# An antibody Fv against the sulfur carrier protein ThiS

The starting design is an antibody Fv that sits across a short helix of bacterial ThiS and the loop that follows it. All structures and outcomes here are computed, so every effect on binding is a prediction.

ThiS sequence: MAIYLNGKKEEIEENVSISNLLEVRKIRPEVVTVELNNTTIKREQYGCTVLKNQDQVEFVYFMGGGREWKQNLKEMR

Starting design: VH: QVQLVQSGAEVKKPGASVKVSCKASGYTFTDGRMHWVRQAPGQGLEWMGETLVKIGWVTYNEKFKGKATMTRDTSTSTAYMELSSLRSEDTAVYYCTININDEMWLAYWGQGTLVTVSS VL: DIVMTQTPLSLSVTPGQPASISCRSSQSLVRILVPTYLEWYLQKPGQSPKLLIYKVSNRYSGVPDRFSGSGSGTGFTLKISRVEAEDVGVYYCFQATYDPSTFGGGTKLEIK

Computed backbone of the complex, before any changes:
């Protein structure tokens, strides 16, 4: 099945959760905010949120310290 | 405690295939990534790919796509690497090695499996 | 693919003397959201590789304190403060920050 990750089409296997996707990419969940179909997903829900065909996923991270504005980062593989 | 035991040496003719096994023990197999590393005689180490065991997702080194197939069986805690269409230049020692959870370094290695391809 | 270039290709060291091995990556190993996974391995003759250093500068459990790692970006160094006979073998740097993970070409250490 296919998803859109940071705007790029990605082929993934079925039954892949947000946690699984982060793990494949070697991204620690505490350093990123995940948006699924324009909805922010809470970190405790990453493991139970299974991706569906054509889902739009954004990995968003903070630049700099804890008072800085949230920014979108489109991580390219 | 953590142990990786590989299958024995193989002698094959060109055009054959070989499947190397790596039996893991001493940790929760699904918490690990299984990596495969090649070393041709007298040569350096070459990373071939890794399997995220939890879901079976494989990241291949592009050089080995189509040559190598990496699988695992969680019921037996065993990973496999199959080489197809063997050629003499596939003669090498093949290692399995793992990282566990967020410790992304390769602390535990199998003993290596020599695959010899000769006519 | 990130090419890891090791220098020297070999060195011969009198026991008790220091040794230094360099590893340079073809591009920076700084990756957003990912630690720098730069490692050093020793392969003694006839053995599987053994982990010495992980994440640039962290000594793995059981590794003598005469081994140290340093560097950032594209340049990395393994130092042995006093070489011992048991240190003989081939040293490899390895990056796992970017896919595909890649080894350096190796540096052979011999005792003079």

Binder residues carry the prefix VH or VL, and unprefixed residues belong to ThiS. Numbering is sequential along each chain.

VH covers the helix: VH Leu52 lies against Glu23 and Val24, VH Ile55 against Asn20, and VH Trp57 against Ile12 and Val24. VH Lys54 pairs with Glu23, while VH Arg33 hydrogen-bonds to the Glu23 backbone and rests on Lys26.

In the loop, Lys26 forms salt bridges with VH Glu50 and VL Asp99, bonds to the VL Ala96 backbone, and touches VH Met104 and VL Val34. VL Arg31 bonds to the Arg25 backbone, VL Ile32 meets Tyr61, and VL Leu33 covers Ile27, Val31 and Tyr61.

## 1. VH 52 and 55, VL 31 and 32

The first design has phenylalanine in place of VH Leu52, valine in place of VH Ile55, glutamine in place of VL Arg31 and leucine in place of VL Ile32. It brings a large predicted loss against the start. No reliable pose emerges, so contacts cannot identify the cause, although all four mutations alter residues that touch ThiS.

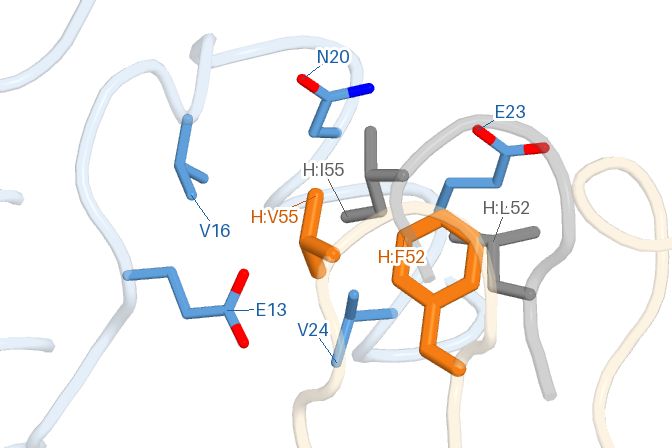
Valine in place of VH Ile55 and phenylalanine in place of VH Leu52 near Asn20, Glu23 and Val24, with old side chains gray, new ones orange and ThiS residues blue. In every panel, a dashed line is a polar contact in that particular model; the description keeps to bonds found in a majority of the models.

## 2. VH 50, 52 and 57, VL 32

With aspartate in place of VH Glu50, alanine in place of VH Leu52, valine in place of VH Trp57 and leucine in place of VL Ile32, the Fv is expected to be a much weaker binder than the start. Its placement is uncertain. All three VH side chains shrink, which plausibly uncovers Val24 and draws an acid away from Lys26.

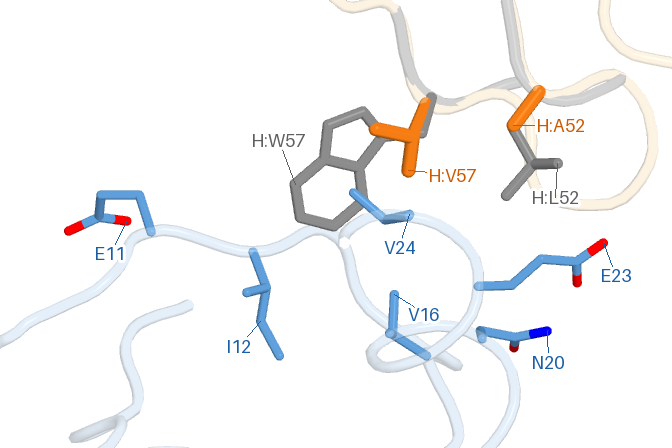
Valine in place of VH Trp57 and alanine in place of VH Leu52, overlaid on the earlier pose near Ile12, Glu23 and Val24.

## 3. VH 33 and 55, VL 31 and 34

This design puts valine in place of VH Arg33, serine in place of VH Ile55, tyrosine in place of VL Arg31 and glutamate in place of VL Val34. The predicted loss is large, and the start remains the running best. Removing two arginines that bond to the target backbone may contribute, but there is no dependable pose to check.

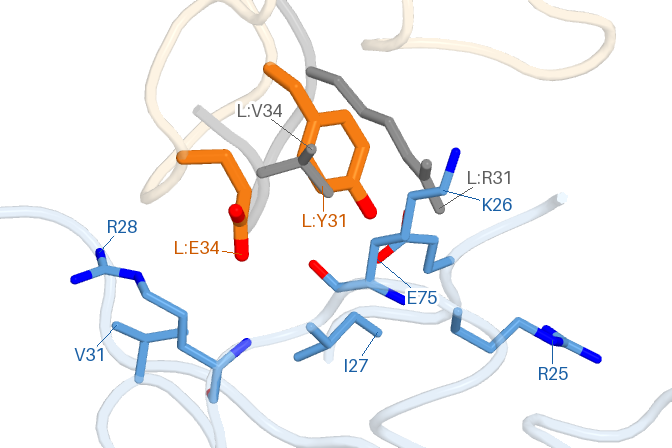
Tyrosine in place of VL Arg31 and glutamate in place of VL Val34, overlaid on the earlier pose near Arg25, Lys26 and Arg28.

## 4. VL 33, 34 and 35

Isoleucine in place of VL Leu33, with asparagine in place of both VL Val34 and VL Pro35, gives a predicted gain and becomes the running best.

VL Ile33 keeps the contact with Ile27 and adds a main-chain hydrogen bond with Arg28. VL Asn34 bonds to the Lys26 backbone, which a valine side chain cannot do, and VL Asn35 grazes Arg28. Pairing with the loop's backbone appears to outweigh two costs: VL Ala96 loses its bond to Lys26, and the positive charges of VH Arg33 and Lys26 draw close. No mutation can be credited alone.

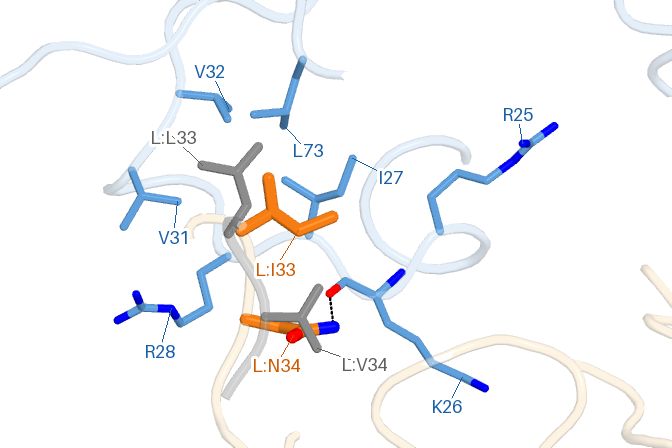
Isoleucine in place of VL Leu33 and asparagine in place of VL Val34 beside Lys26, Ile27 and Arg28.

## 5. VH 104

With histidine in place of VH Met104, the Fv is expected to be a stronger binder, and the mutation is carried forward. Methionine lies against Lys26, whereas histidine makes no lasting contact and VH Trp105 meets the lysine instead. The benefit may therefore be indirect, letting an aromatic ring lie along the lysine's hydrocarbon stem.

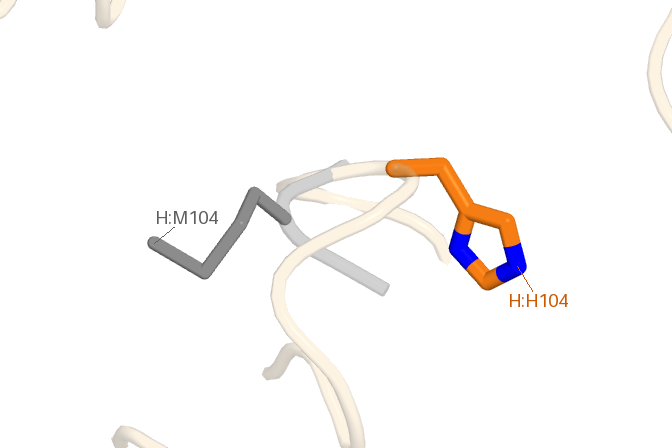
Histidine in place of VH Met104, with the old binder overlaid on the new pose and no ThiS residue near enough to draw.

## 6. VH 57, VL 31 and 33

Tyrosine in place of VH Trp57, asparagine in place of VL Arg31 and leucine in place of VL Ile33 together cause a large predicted loss against the running best.

The Fv shifts. VH Tyr57 keeps Val24 but trades Ile12 for Glu13 and Val16, and VL Asn31 only brushes Arg77. VL Leu33 gives up Ile27 and the Arg28 backbone bond, and VL Asp99 parts from Lys26. New contacts with Met76 apparently do not compensate.

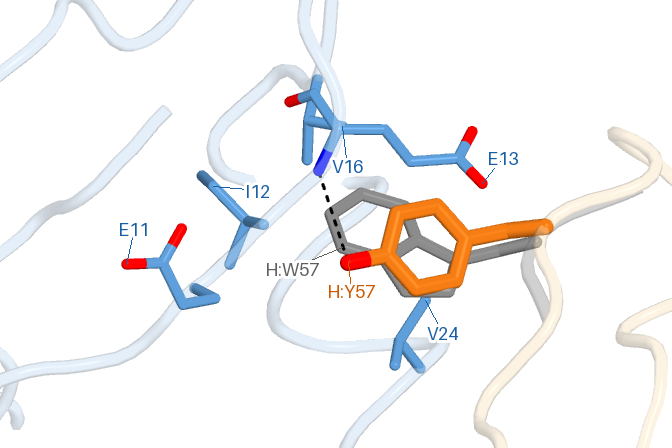
Tyrosine in place of VH Trp57 near Ile12, Glu13, Val16 and Val24, with the old binder overlaid on the new pose.

## 7. VL 31

Isoleucine in place of VL Arg31 is expected to make a much weaker binder. In the running best the arginine only grazes Glu75, and isoleucine has no steady partner, so the contacts do not explain the size of the effect. This position may prefer a polar side chain.

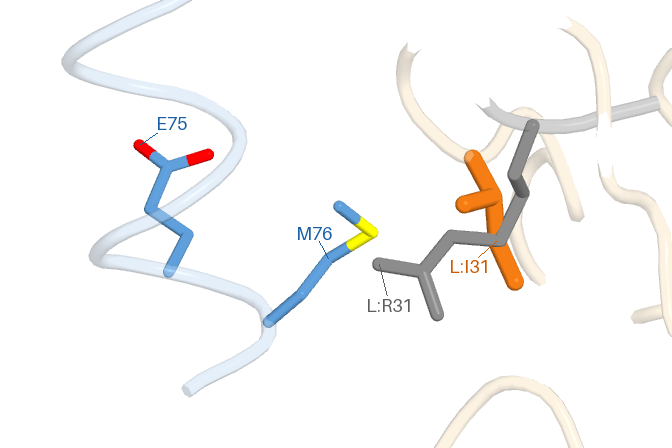
Isoleucine in place of VL Arg31 near Glu75 and Met76.

## 8. VH 56, VL 31, 32 and 100

Here asparagine stands in place of both VH Gly56 and VL Arg31, proline in place of VL Ile32, and isoleucine in place of VL Pro100. The result is a predicted gain, and all four mutations join the running best.

VH Asn56 hydrogen-bonds to Glu13, where glycine makes no contact. VL Asn31 rests on Met76, and VL Pro32 keeps a backbone bond to Arg28 while moving from Met63 to Tyr61. VL Ile100 stays off the target. VL Ile33 now reaches Val32 and Leu73, and VL Asn34 adds a bond to the Arg25 backbone. The charge clash at VH Arg33 eases, though VL Asp99 loses its bridge to Lys26. Proline may stiffen the binder loop in a useful shape, but its contribution is not isolated.

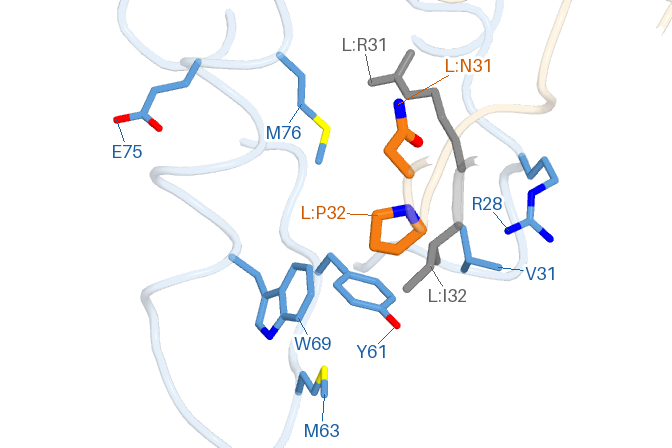
Proline in place of VL Ile32 and asparagine in place of VL Arg31 near Arg28, Tyr61 and Met76.

## 9. VH 57 and 102, VL 37 and 99

The next design has tyrosine in place of both VH Trp57 and VH Asp102, lysine in place of VL Tyr37 and tryptophan in place of VL Asp99. A large predicted loss follows.

The smaller ring of VH Tyr57 no longer reaches Glu10 or Leu21, and VH Asn56 loses Glu13. VL Trp99 lies against Arg25 and Arg77 but cannot replace the aspartate's salt bridges to them, and VL Lys37 has no partner. Removing an acid from beside Glu23 at VH 102 seems too little to offset this.

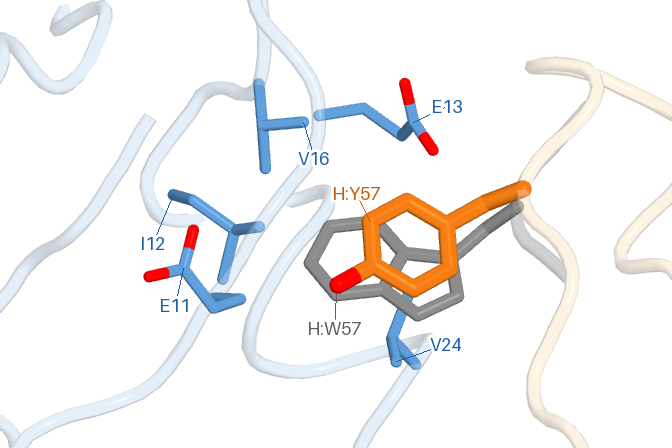
Tyrosine in place of VH Trp57 beside Ile12, Glu13 and Val24, with the old binder superposed on the new pose.

## 10. VH 54 and 57, VL 27 and 96

With arginine in place of VH Lys54 and VH Trp57, and methionine in place of VL Gln27 and VL Ala96, the design is expected to be a far weaker binder. It has no trustworthy pose. One likely difficulty is putting a charge where tryptophan covers the nonpolar Ile12, Leu21 and Val24.

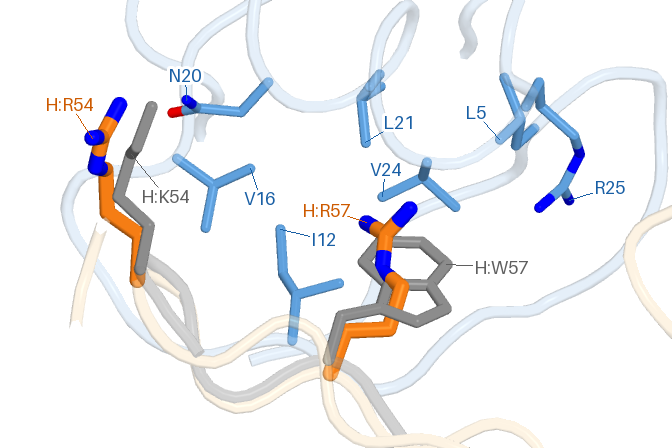
Arginine in place of VH Trp57 and VH Lys54, overlaid on the earlier pose near Ile12, Asn20, Leu21 and Val24.

## 11. VH 55

Phenylalanine in place of VH Ile55 produces a large predicted loss by itself. Isoleucine fits against Val16 and Asn20, whereas the variant cannot be placed reliably. Since both residues are hydrophobic, shape probably matters, and the ring may be too bulky.

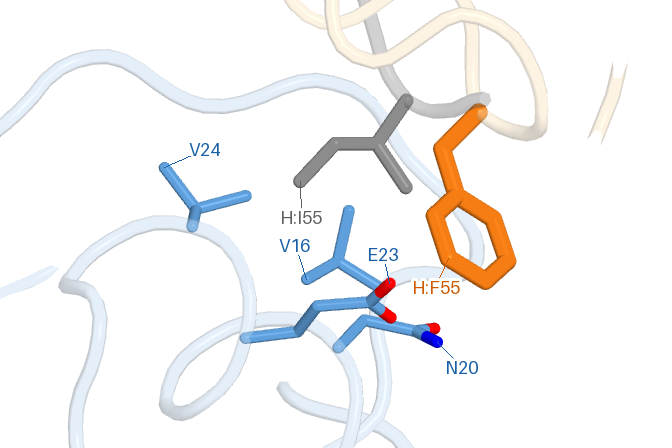
Phenylalanine in place of VH Ile55 near Val16 and Asn20.

## 12. VH 56, VL 96, 97 and 99

This design combines aspartate in place of VH Asn56, serine in place of both VL Ala96 and VL Asp99, and asparagine in place of VL Thr97. It is expected to bind much more weakly than the running best.

The pose moves, and VH Trp57 leaves Glu10 and Leu21. VH Asp56 loses Glu13, perhaps because the acids repel, and VL Ser99 forfeits both arginine salt bridges. VL Ser96 preserves the backbone bond to Lys26, while VL Asn97 loses only a faint contact.

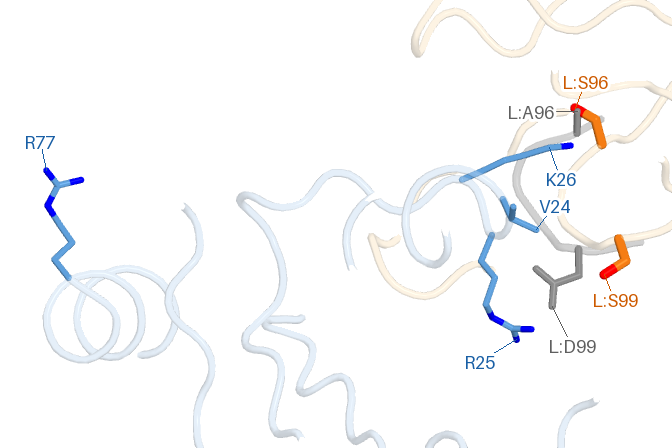
Serine in place of VL Asp99 and VL Ala96 near Arg25, Lys26 and Arg77.

## 13. VH 33

Lysine in place of VH Arg33 gives a large predicted loss. It retains the charge and the bond to the Glu23 backbone but no longer rests on Lys26. Across the interface, VL Ile33 loses Val32 and VL Asn34 loses its Arg25 bond. Arginine's broad, flat end may help seat the target loop for both chains.

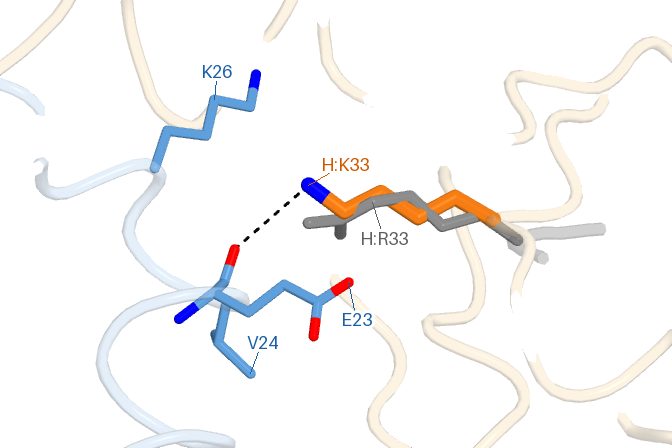
Lysine in place of VH Arg33 beside Glu23, Val24 and Lys26.

## 14. VH 54 and 55, VL 27 and 98

Glycine in place of VH Lys54, leucine in place of VH Ile55, phenylalanine in place of VL Gln27 and isoleucine in place of VL Tyr98 are expected to yield a much weaker binder. Without a credible pose, the cause remains open. Reshaping VH 55 is one candidate, and disturbing VL Tyr98, which contacts Lys26 and Met76, is another.

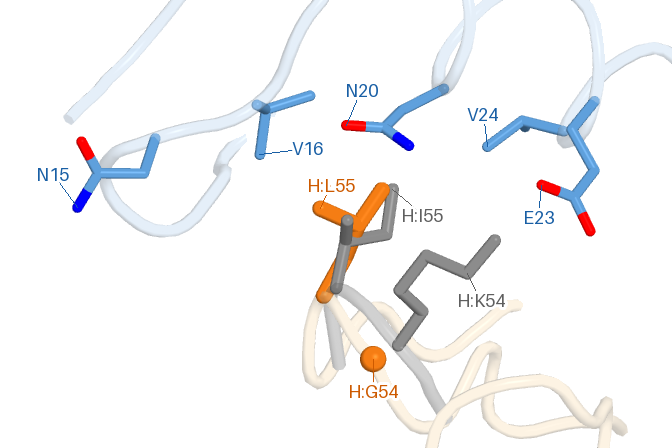
Leucine in place of VH Ile55 and glycine in place of VH Lys54, overlaid on the earlier pose near Val16, Asn20 and Glu23.

## 15. VL 27, 98 and 101

With glutamate in place of both VL Gln27 and VL Ser101, and phenylalanine in place of VL Tyr98, the predicted loss is large.

VL Glu101 and VL Asp99 both gain salt bridges to Lys26, and VL Glu27 stays clear of ThiS. However, VL Phe98 loses the backbone bond to Lys26 and moves from Met76 to Arg77, while VL Asn31 leaves Met76 and VL Ile33 leaves Leu73. Extra charge pairs seem a poor exchange for that fit.

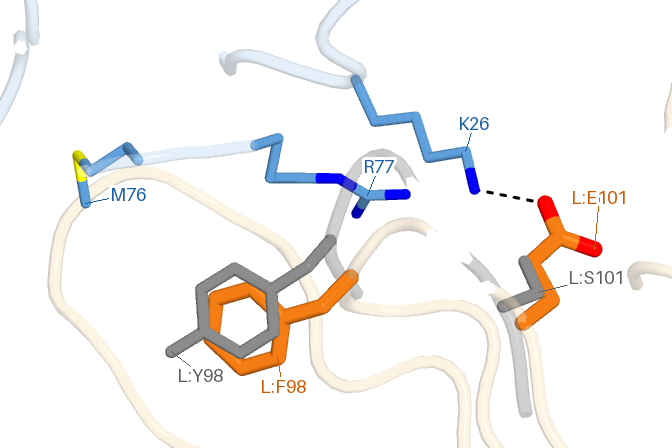
Phenylalanine in place of VL Tyr98 and glutamate in place of VL Ser101 near Lys26, Met76 and Arg77.

## What ThiS wants from a binder

The best overall is design 8, which also carries the mutations of designs 4 and 5. It is expected to be a much stronger binder than the start, and its interface is modeled with confidence.

Final design: VH: QVQLVQSGAEVKKPGASVKVSCKASGYTFTDGRMHWVRQAPGQGLEWMGETLVKINWVTYNEKFKGKATMTRDTSTSTAYMELSSLRSEDTAVYYCTININDEHWLAYWGQGTLVTVSS VL: DIVMTQTPLSLSVTPGQPASISCRSSQSLVNPINNTYLEWYLQKPGQSPKLLIYKVSNRYSGVPDRFSGSGSGTGFTLKISRVEAEDVGVYYCFQATYDISTFGGGTKLEIK

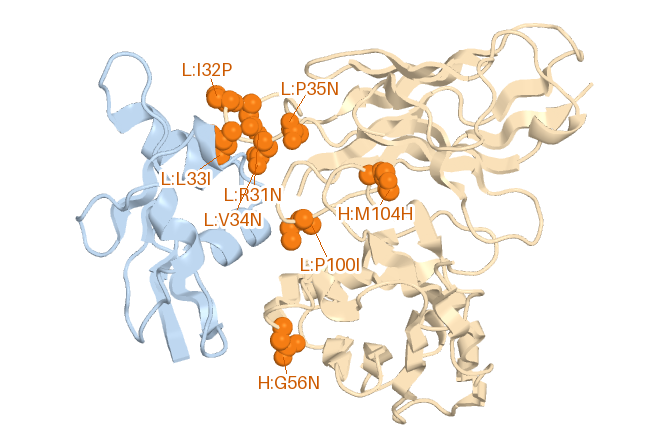
The final complex, with ThiS pale blue, the Fv pale orange and side chains that differ from the start as orange spheres.

Around the helix, the predictions favor closely fitted hydrophobic residues: VH Leu52 on Glu23 and Val24, VH Ile55 on Val16 and Asn20, and the broad ring of VH Trp57 over Ile12, Leu21 and Val24. A neutral amide at VH 56 suits Glu13. Arginine at VH 33 and tryptophan at VH 105 lie against Lys26, with histidine preferred to methionine at VH 104.

Along the loop from Arg25 to Arg28, they favor hydrogen bonds involving the backbone, supplied by VL Pro32, VL Ile33, VL Asn34, VL Ala96 and VL Tyr98. VL Ile33 also fills the nonpolar patch around Ile27, Tyr61 and Leu73, and an acid at VL 99 pairs with Arg25 and Arg77.

Single mutations argue against lysine at VH 33, phenylalanine at VH 55 and isoleucine at VL 31. With less certainty, the combined designs argue against replacing VH Trp57, removing the acid at VL 99, or adding salt bridges to Lys26 at the expense of packing.